# Substitutions in a minibinder against a hemerythrin domain-containing protein

The target is a hemerythrin domain-containing protein from Roseobacteraceae.

Target sequence: MTDLSTQSLHDLNIDEASRPKAPKVSAATDMHRRQGRQLAAIHRHYLMEMAQIGAVLARIEARDTPPEHLKKIVLSLDMAENFRAFGSLCGRECQVLKFHHDIEGSDMFPRIEAAGGGKFREVVAKLLSEHEVVHELIIRLGRAADALADDPGEANFVQAATTYRKLEEVVRSHFGYEETELAEAIGYYLGAI

Starting binder sequence: GYEELKRRFRRAKRDFVAYGRRLAESGEELTPEEERELFRKFKRGFNLQFELNQEEARRAAAQ

This is the structural model for those sequences.
Amino acid sequence: MTDLSTQSLHDLNIDEASRPKAPKVSAATDMHRRQGRQLAAIHRHYLMEMAQIGAVLARIEARDTPPEHLKKIVLSLDMAENFRAFGSLCGRECQVLKFHHDIEGSDMFPRIEAAGGGKFREVVAKLLSEHEVVHELIIRLGRAADALADDPGEANFVQAATTYRKLEEVVRSHFGYEETELAEAIGYYLGAI
Amino acid sequence: GYEELKRRFRRAKRDFVAYGRRLAESGEELTPEEERELFRKFKRGFNLQFELNQEEARRAAAQ
């Protein structure tokens, strides 16, 4: 396994083409599938909470001026507020995402593997490998947010914004895969997420 | 205390599961209000689980 901490941000990707498909659960009913699809509603709300970070970045970008003026804007009272909100949101949402994935790996995924008699092992393994990419991006976003707070400027802002956009892209794709492949199993075997 | 936190977590989990099952049994798509309530119940259990995890870590460190 490659040490993700040494990869460039550009190379921290999820390989969507290699995603295994979950087996069908022939005994599952439409009610089971609806129960399992409630995961998508939960994930949508996680993404909505995370989108507050994007809104802060958008406000900063909308007020962007030539690079030389960015430092002045960042040091203003209004921009200092934006950086504090950015750092606070990054810290909170990163903790939430990490804990969510830790619970999946320690509880939900093992339960699905056991109940499915091993048939879901490949899907679970792929999901866990995607968690590794998400976790590395979470670490980098935290660092980028800290660096920006300590030394406001265009370079640190671009790094934070680029890292956030990569994380959002990866998390959105990861949630979609999980929702698509595990809804039936969650509903049938677990009854809830 | 720790035992009370565990009881609150179990209740929150049961409430979430029961509500989600009721919604699935209806056969209807979730309304925005139902979706928000589903998430609220989920988040209550999630926050309690987070507190439990922290308390368990403190207890393990005190061993």

All structures and effects on binding described here come from computed models of the complex, not from measurements.

## Step 1: K13R

The K13R variant is predicted to bind more tightly than the starting design. Binder K13, on helix 1, lies near the like charge of target R111. Arginine keeps the positive charge but reaches farther, and it forms a hydrogen bond to the backbone of target I193, the last residue of the chain. Binder F39 also gains contact with target Y46. Either change may contribute. K13R is carried forward into the reference, the best design so far, from which each new variant is made.

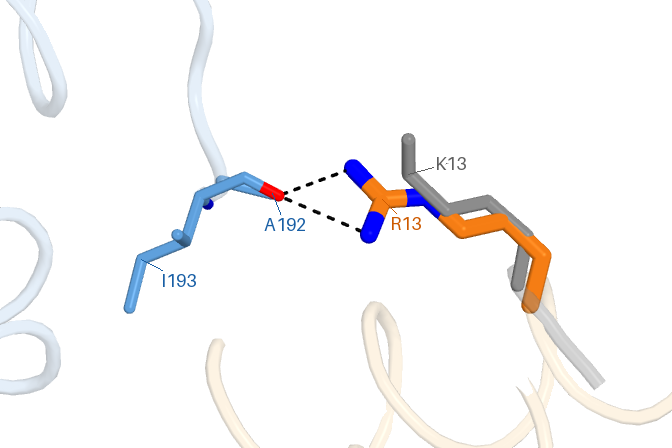
K13R beside target A192 and I193, with the old side chain in gray, the new one in orange and target residues in blue. Only one of the repeated predictions is pictured each time, with dashes for its possible hydrogen bonds; the text counts only contacts that most of the models share.

## Step 2: F16H

With F16H, binding is expected to fall far below that of the reference. Binder F16 rests against target I193, whereas histidine forms a hydrogen bond to that residue's backbone. Binder R13 loses its own bond there, and binder V17 parts from target A192. Despite some new packing elsewhere, the smaller, more polar ring seems to unsettle the hold on the target's tail. F16 stays.

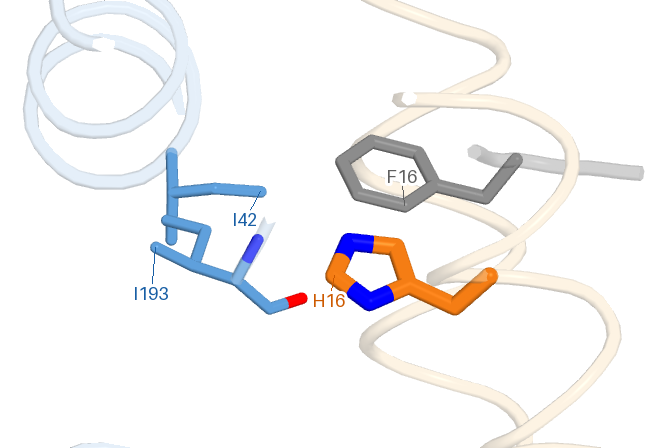
F16H with target I42 and I193.

## Step 3: F46V

F46V leaves predicted target engagement comparable to the reference. On helix 2, binder F46 spans target V96, F99, H100 and I103, while valine reaches only F99. Binder L38 gains contact with target I42. The full reach of the ring appears dispensable, but with no gain the substitution is not kept.

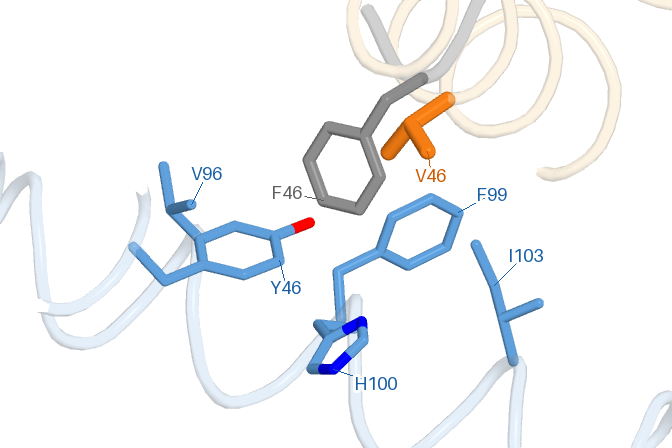
F46V with target V96, F99, H100 and I103.

## Step 4: F42V

F42V gives a much looser predicted binder than the reference. Valine touches target I42, as phenylalanine does, but farther along the helix binder F46 loses target V96 and binder N53 loses target F99. A short, branched side chain may alter how helix 2 sits on the target. F42 is retained.

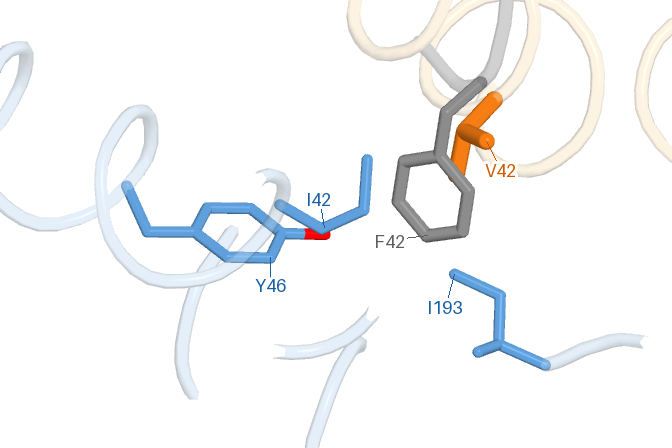
F42V with target I42, Y46 and I193.

## Step 5: F42A

With F42A, binding is expected to decrease relative to the reference, though less severely than with valine. Alanine still meets target I42, so the contacts alone do not explain the loss. Both small residues probably bury less surface than the ring, and alanine's greater preference for helices may soften the penalty. The reference is unchanged.

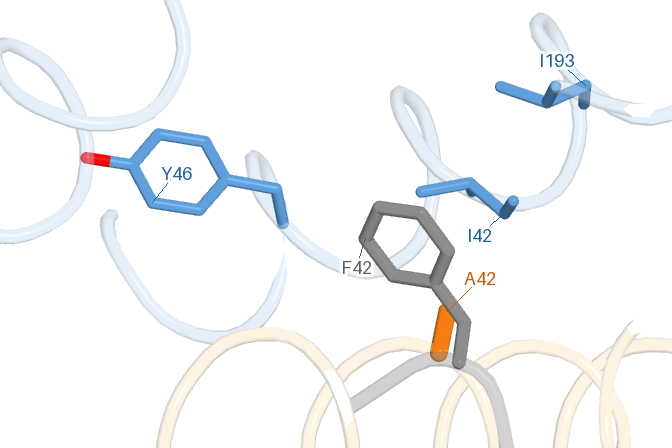
F42A with target I42, Y46 and I193.

## Step 6: F39V/F46Y

The predicted effect of F39V/F46Y on engagement is about neutral. Binder F39 lies across target I42, H45, Y46 and E49, of which valine keeps only H45. Tyrosine at binder position 46 retains target V96 and F99 and bonds to the V96 backbone, but gives up H100 and I103. Binder K43 trades its salt bridge with target E49 for a hydrogen bond to target H45. New polar contacts may offset the lost packing. Neither substitution is kept.

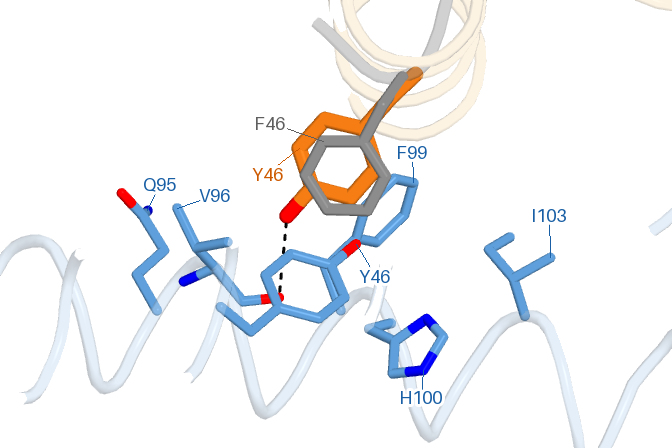
Binder F46Y with target V96, F99, H100 and I103.

## Step 7: R13K/Q49E

The R13K/Q49E variant is modelled as a looser binder than the reference. Here lysine preserves the hydrogen bond to the target I193 backbone, so that bond does not require arginine. Glutamate, like glutamine, lies against target F99 and I103, while binder F39 loses target Y46. Placing a charge beside nonpolar residues may be costly, but that effect cannot be separated from the reversal of step 1. The binder keeps R13 and Q49.

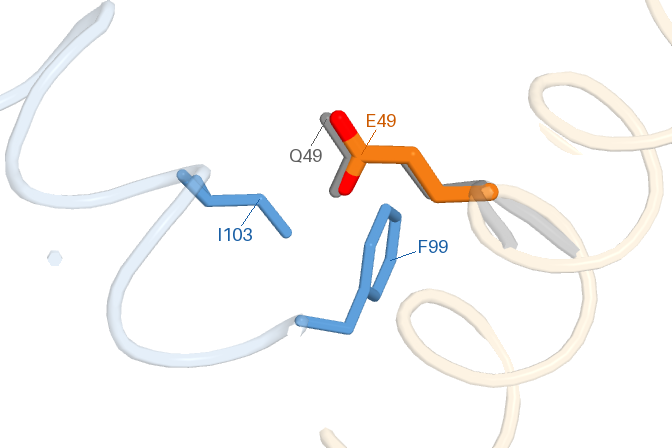
Q49E with target F99 and I103.

## Step 8: F16Y/G20S

Once F16Y/G20S is introduced, binding is expected to increase over the reference. Where binder F16 leans on target I193, tyrosine lies against target A192 and forms a hydrogen bond to the I193 backbone. Serine preserves glycine's backbone bond to target Q38 and adds side-chain hydrogen bonds to target Q35 and Q38. Binder A24 loses its packing against target R34.

Both new hydroxyl groups plausibly help by finding polar partners with little added bulk, although their shares of the gain are unknown. The reference now carries K13R/F16Y/G20S.

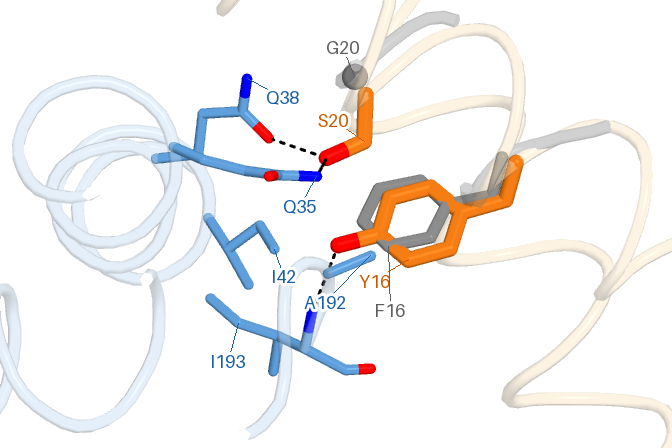
F16Y and G20S with target Q35, Q38, I42, A192 and I193.

## Step 9: S20K

S20K sharply reduces predicted engagement relative to the new reference. The backbone bond to target Q38 survives, but serine's side-chain bonds to target Q35 and Q38 disappear. Lysine extends to target I193 and bonds to its backbone, while binder R13 and Y16 lose their bonds there. The long side chain appears to displace its neighbours, and new contacts with target R34 and H45 do not compensate. S20 stays.

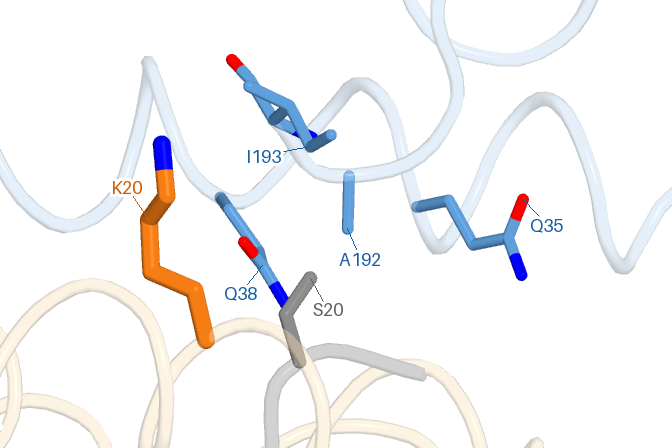
S20K with target Q35, Q38, A192 and I193.

## Step 10: R36Y/F46H

The R36Y/F46H variant is predicted to bind about as tightly as the reference. Binder R36 only grazes target H45, whereas tyrosine settles against it. Histidine at binder position 46 keeps target F99 and I103 but loses V96 and H100. Elsewhere, binder Y16 and F42 gain packing and binder N53 loses it. The result fits the earlier tolerance at position 46, and neither substitution is adopted.

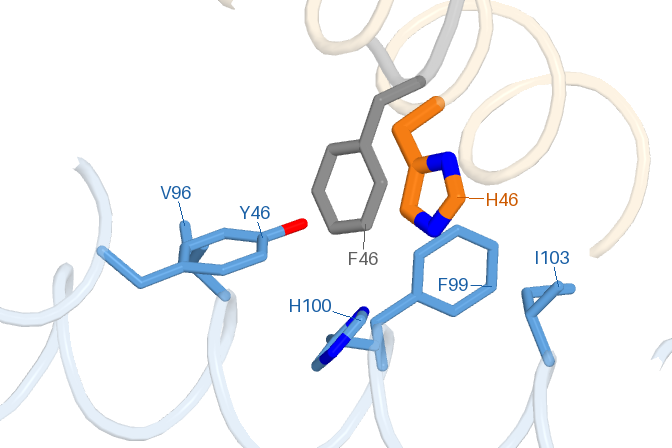
F46H with target V96, F99, H100 and I103.

## Step 11: K43R

With K43R, binding is expected to stay level with the reference. Arginine preserves lysine's salt bridge to target E49 and also touches target V96. Either positive side chain seems adequate, and the added contact brings no clear benefit. K43 remains.

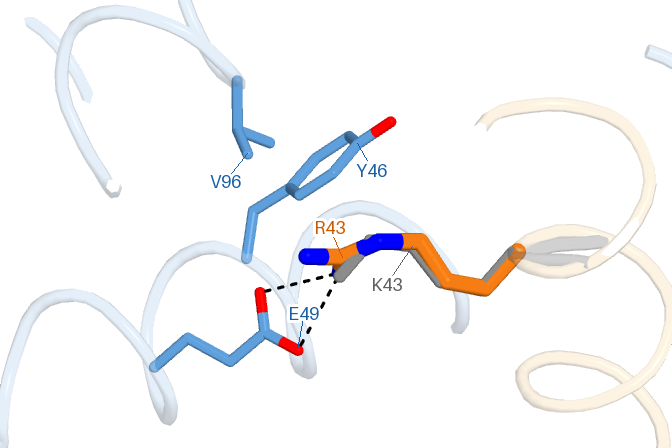
K43R with target Y46, E49 and V96.

## Step 12: Y16R/V17I

The computed effect of Y16R/V17I is a large drop in engagement. Arginine bonds to the target I193 backbone but lacks tyrosine's contact with target A192. Isoleucine, though larger than valine, scarcely reaches A192. Binder R13 loses its bond to target I193, and binder A24 loses its hold on target M31 and R34. The disturbance thus runs along helix 1, although neither substitution can be blamed alone. Both are discarded.

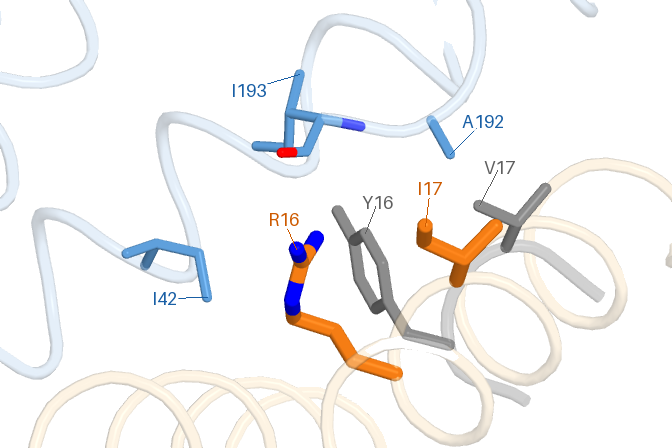
Y16R and V17I with target I42, A192 and I193.

## Step 13: A24Q/Q49V

A24Q/Q49V yields a far looser predicted binder than the reference. Glutamine keeps alanine's contacts and adds hydrogen bonds to target Q35 and the target M31 backbone. Valine at binder position 49 retains target F99 but loses I103, and binder Y16 loses both target A192 and I193. Extra bulk at position 24 may shift helix 1, or the shorter residue at 49 may weaken helix 2 packing. Added hydrogen bonds evidently do not ensure a better design, and the reference stands.

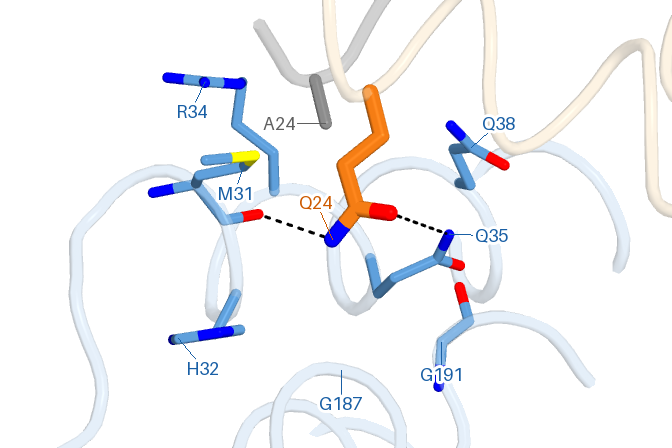
A24Q with target M31, R34, Q35 and Q38.

## Step 14: R21N/F42H

For R21N/F42H, expected binding is about that of the reference. Asparagine turns a marginal contact with target Q35 into a hydrogen bond. Histidine at binder position 42 keeps target I42, loses target I193, and both touches and bonds to target Y46. Binder Y16 shifts to lie against target I42 and I193, giving up its hydrogen bond. A ring may fill position 42 better than valine or alanine, though R21N could be masking a cost. Neither is carried forward.

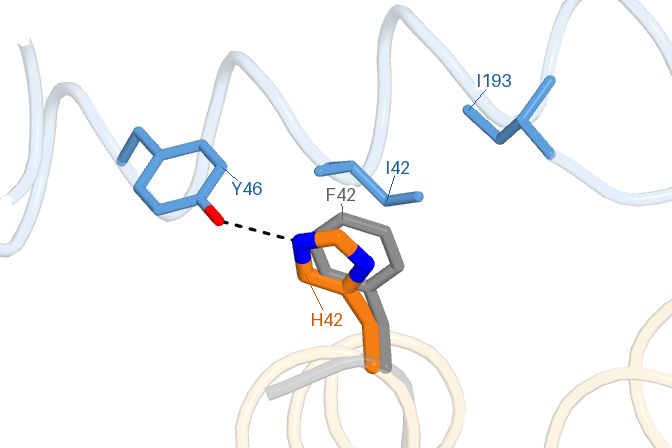
F42H with target I42, Y46 and I193.

## Step 15: F50R

F50R has little effect on predicted engagement. Binder F50 rests against target Q95 and F99. Arginine stays against F99 and forms a hydrogen bond to Q95, while binder F46 loses target I103. Arginine's long hydrocarbon stem may stand in for part of the ring. The reference keeps F50.

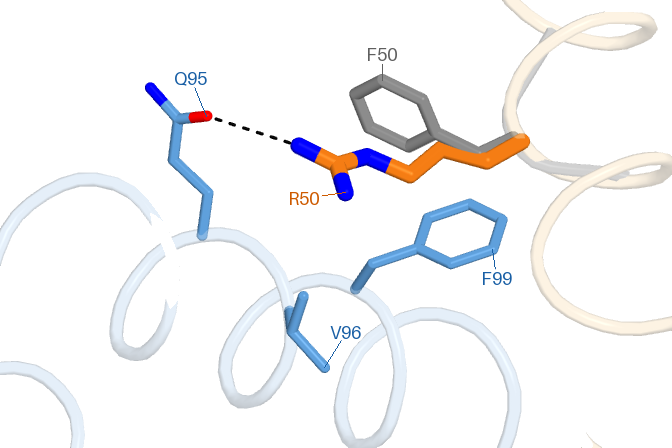
F50R with target Q95, V96 and F99.

## Step 16: L30S/F50W

The L30S/F50W variant is modelled as roughly equal to the reference in affinity. Binder L30, in the loop, only brushes target Q38 and A41, and serine makes no lasting contact. Tryptophan keeps target F99 but loses Q95. Binder Y16 and E29 gain contacts with target I193 and R34, respectively. These exchanges appear to balance, and neither substitution is kept.

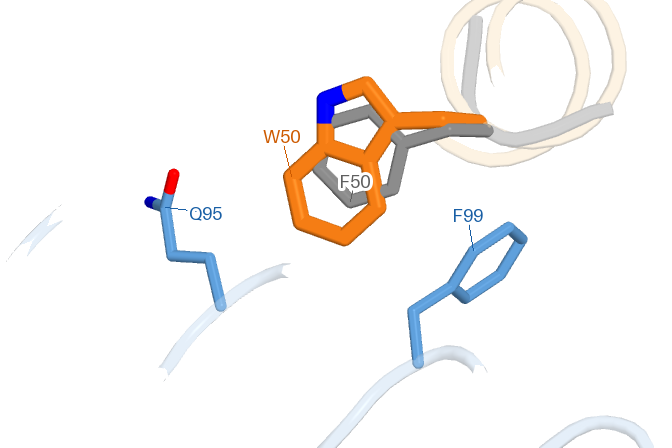
F50W with target Q95 and F99.

## Step 17: N53F

With N53F, binding is expected to remain level with the reference. Asparagine and phenylalanine both lie against target F99. The ring finds no additional partner, perhaps because it sits at the end of the interface. N53 stays.

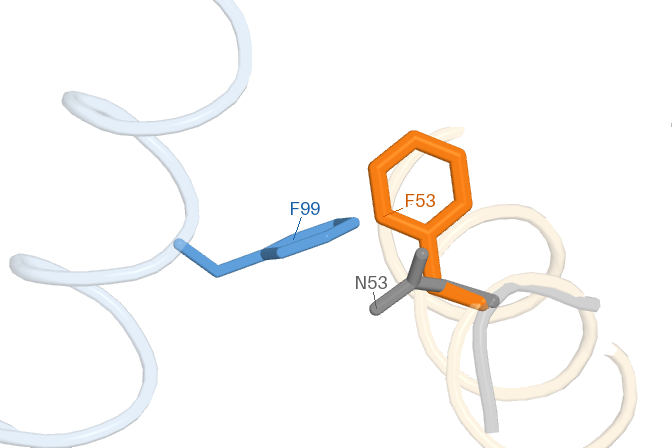
N53F with target F99.

## Step 18: E25I

Predicted engagement after E25I is comparable to the reference. Binder E25 has only a glancing contact with target M31, and isoleucine merely skims target M31 and R34. The position seems too peripheral for the loss of charge to matter, and E25 is retained.

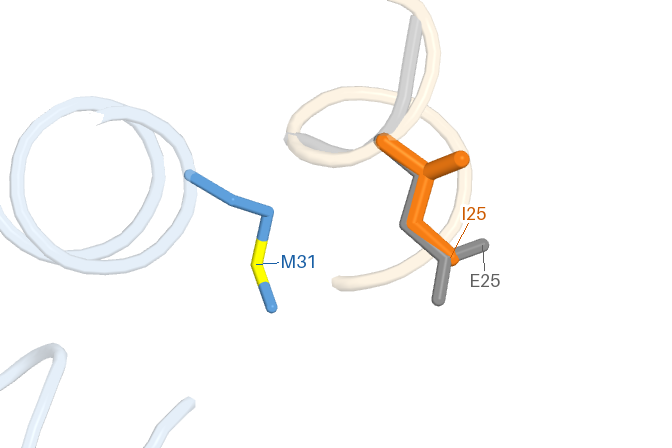
E25I with target M31.

## The final design: K13R/F16Y/G20S

The best design overall is the reference established in step 8. It is predicted to bind far better than the starting design, and its interface is modelled with confidence.

Final binder sequence: GYEELKRRFRRARRDYVAYSRRLAESGEELTPEEERELFRKFKRGFNLQFELNQEEARRAAAQ

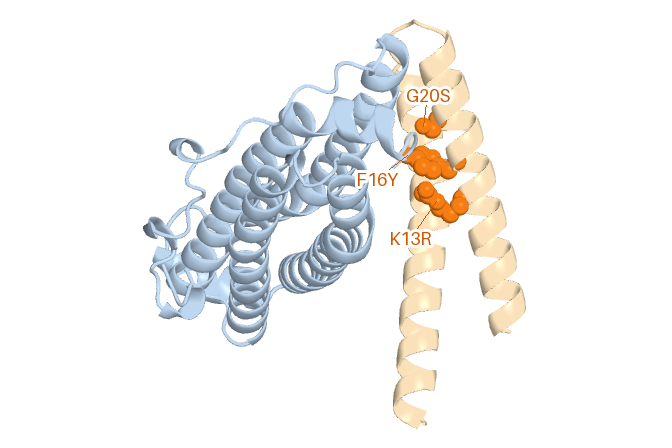
The final complex, with the target in pale blue, the binder in pale orange and the K13R, F16Y and G20S side chains as orange spheres.

## What the target wants from a binder

On helix 1, the predictions favor side chains that hold the target's terminal A192 and I193 together with its helical stretch from M31 to Q38. The preferred binder combination is arginine at 13, a large aromatic residue at 16 and a small hydrogen-bonding residue at 20, with tyrosine and serine the best pair tried. Compact V17 and A24 complete this surface. Histidine at 16 and lysine at 20 are best avoided, as are Y16R/V17I and A24Q/Q49V. Each of these disrupts existing contacts with the target's tail and greatly weakens predicted binding.

On helix 2, the predictions favor a ring at binder position 42 against target I42, and disfavor valine or alanine there. Glutamine remains the supported choice at binder position 49, beside target F99 and I103, although its replacements appear only in paired substitutions. In the best design, binder F39 covers the target helix around H45, flanked by salt bridges from binder E35 to target R44 and from binder K43 to target E49. Arginine serves about equally well at 43.

Binder positions 46, 50 and 53 surround target F99 and accept varied side chains, all of which keep that contact. Larger rings at 50 and 53 bring no predicted gain in these variants. The predictions instead favor preserving the ring at 42 and placing hydrogen bonds along helix 1 without crowding the residues that hold the target's tail.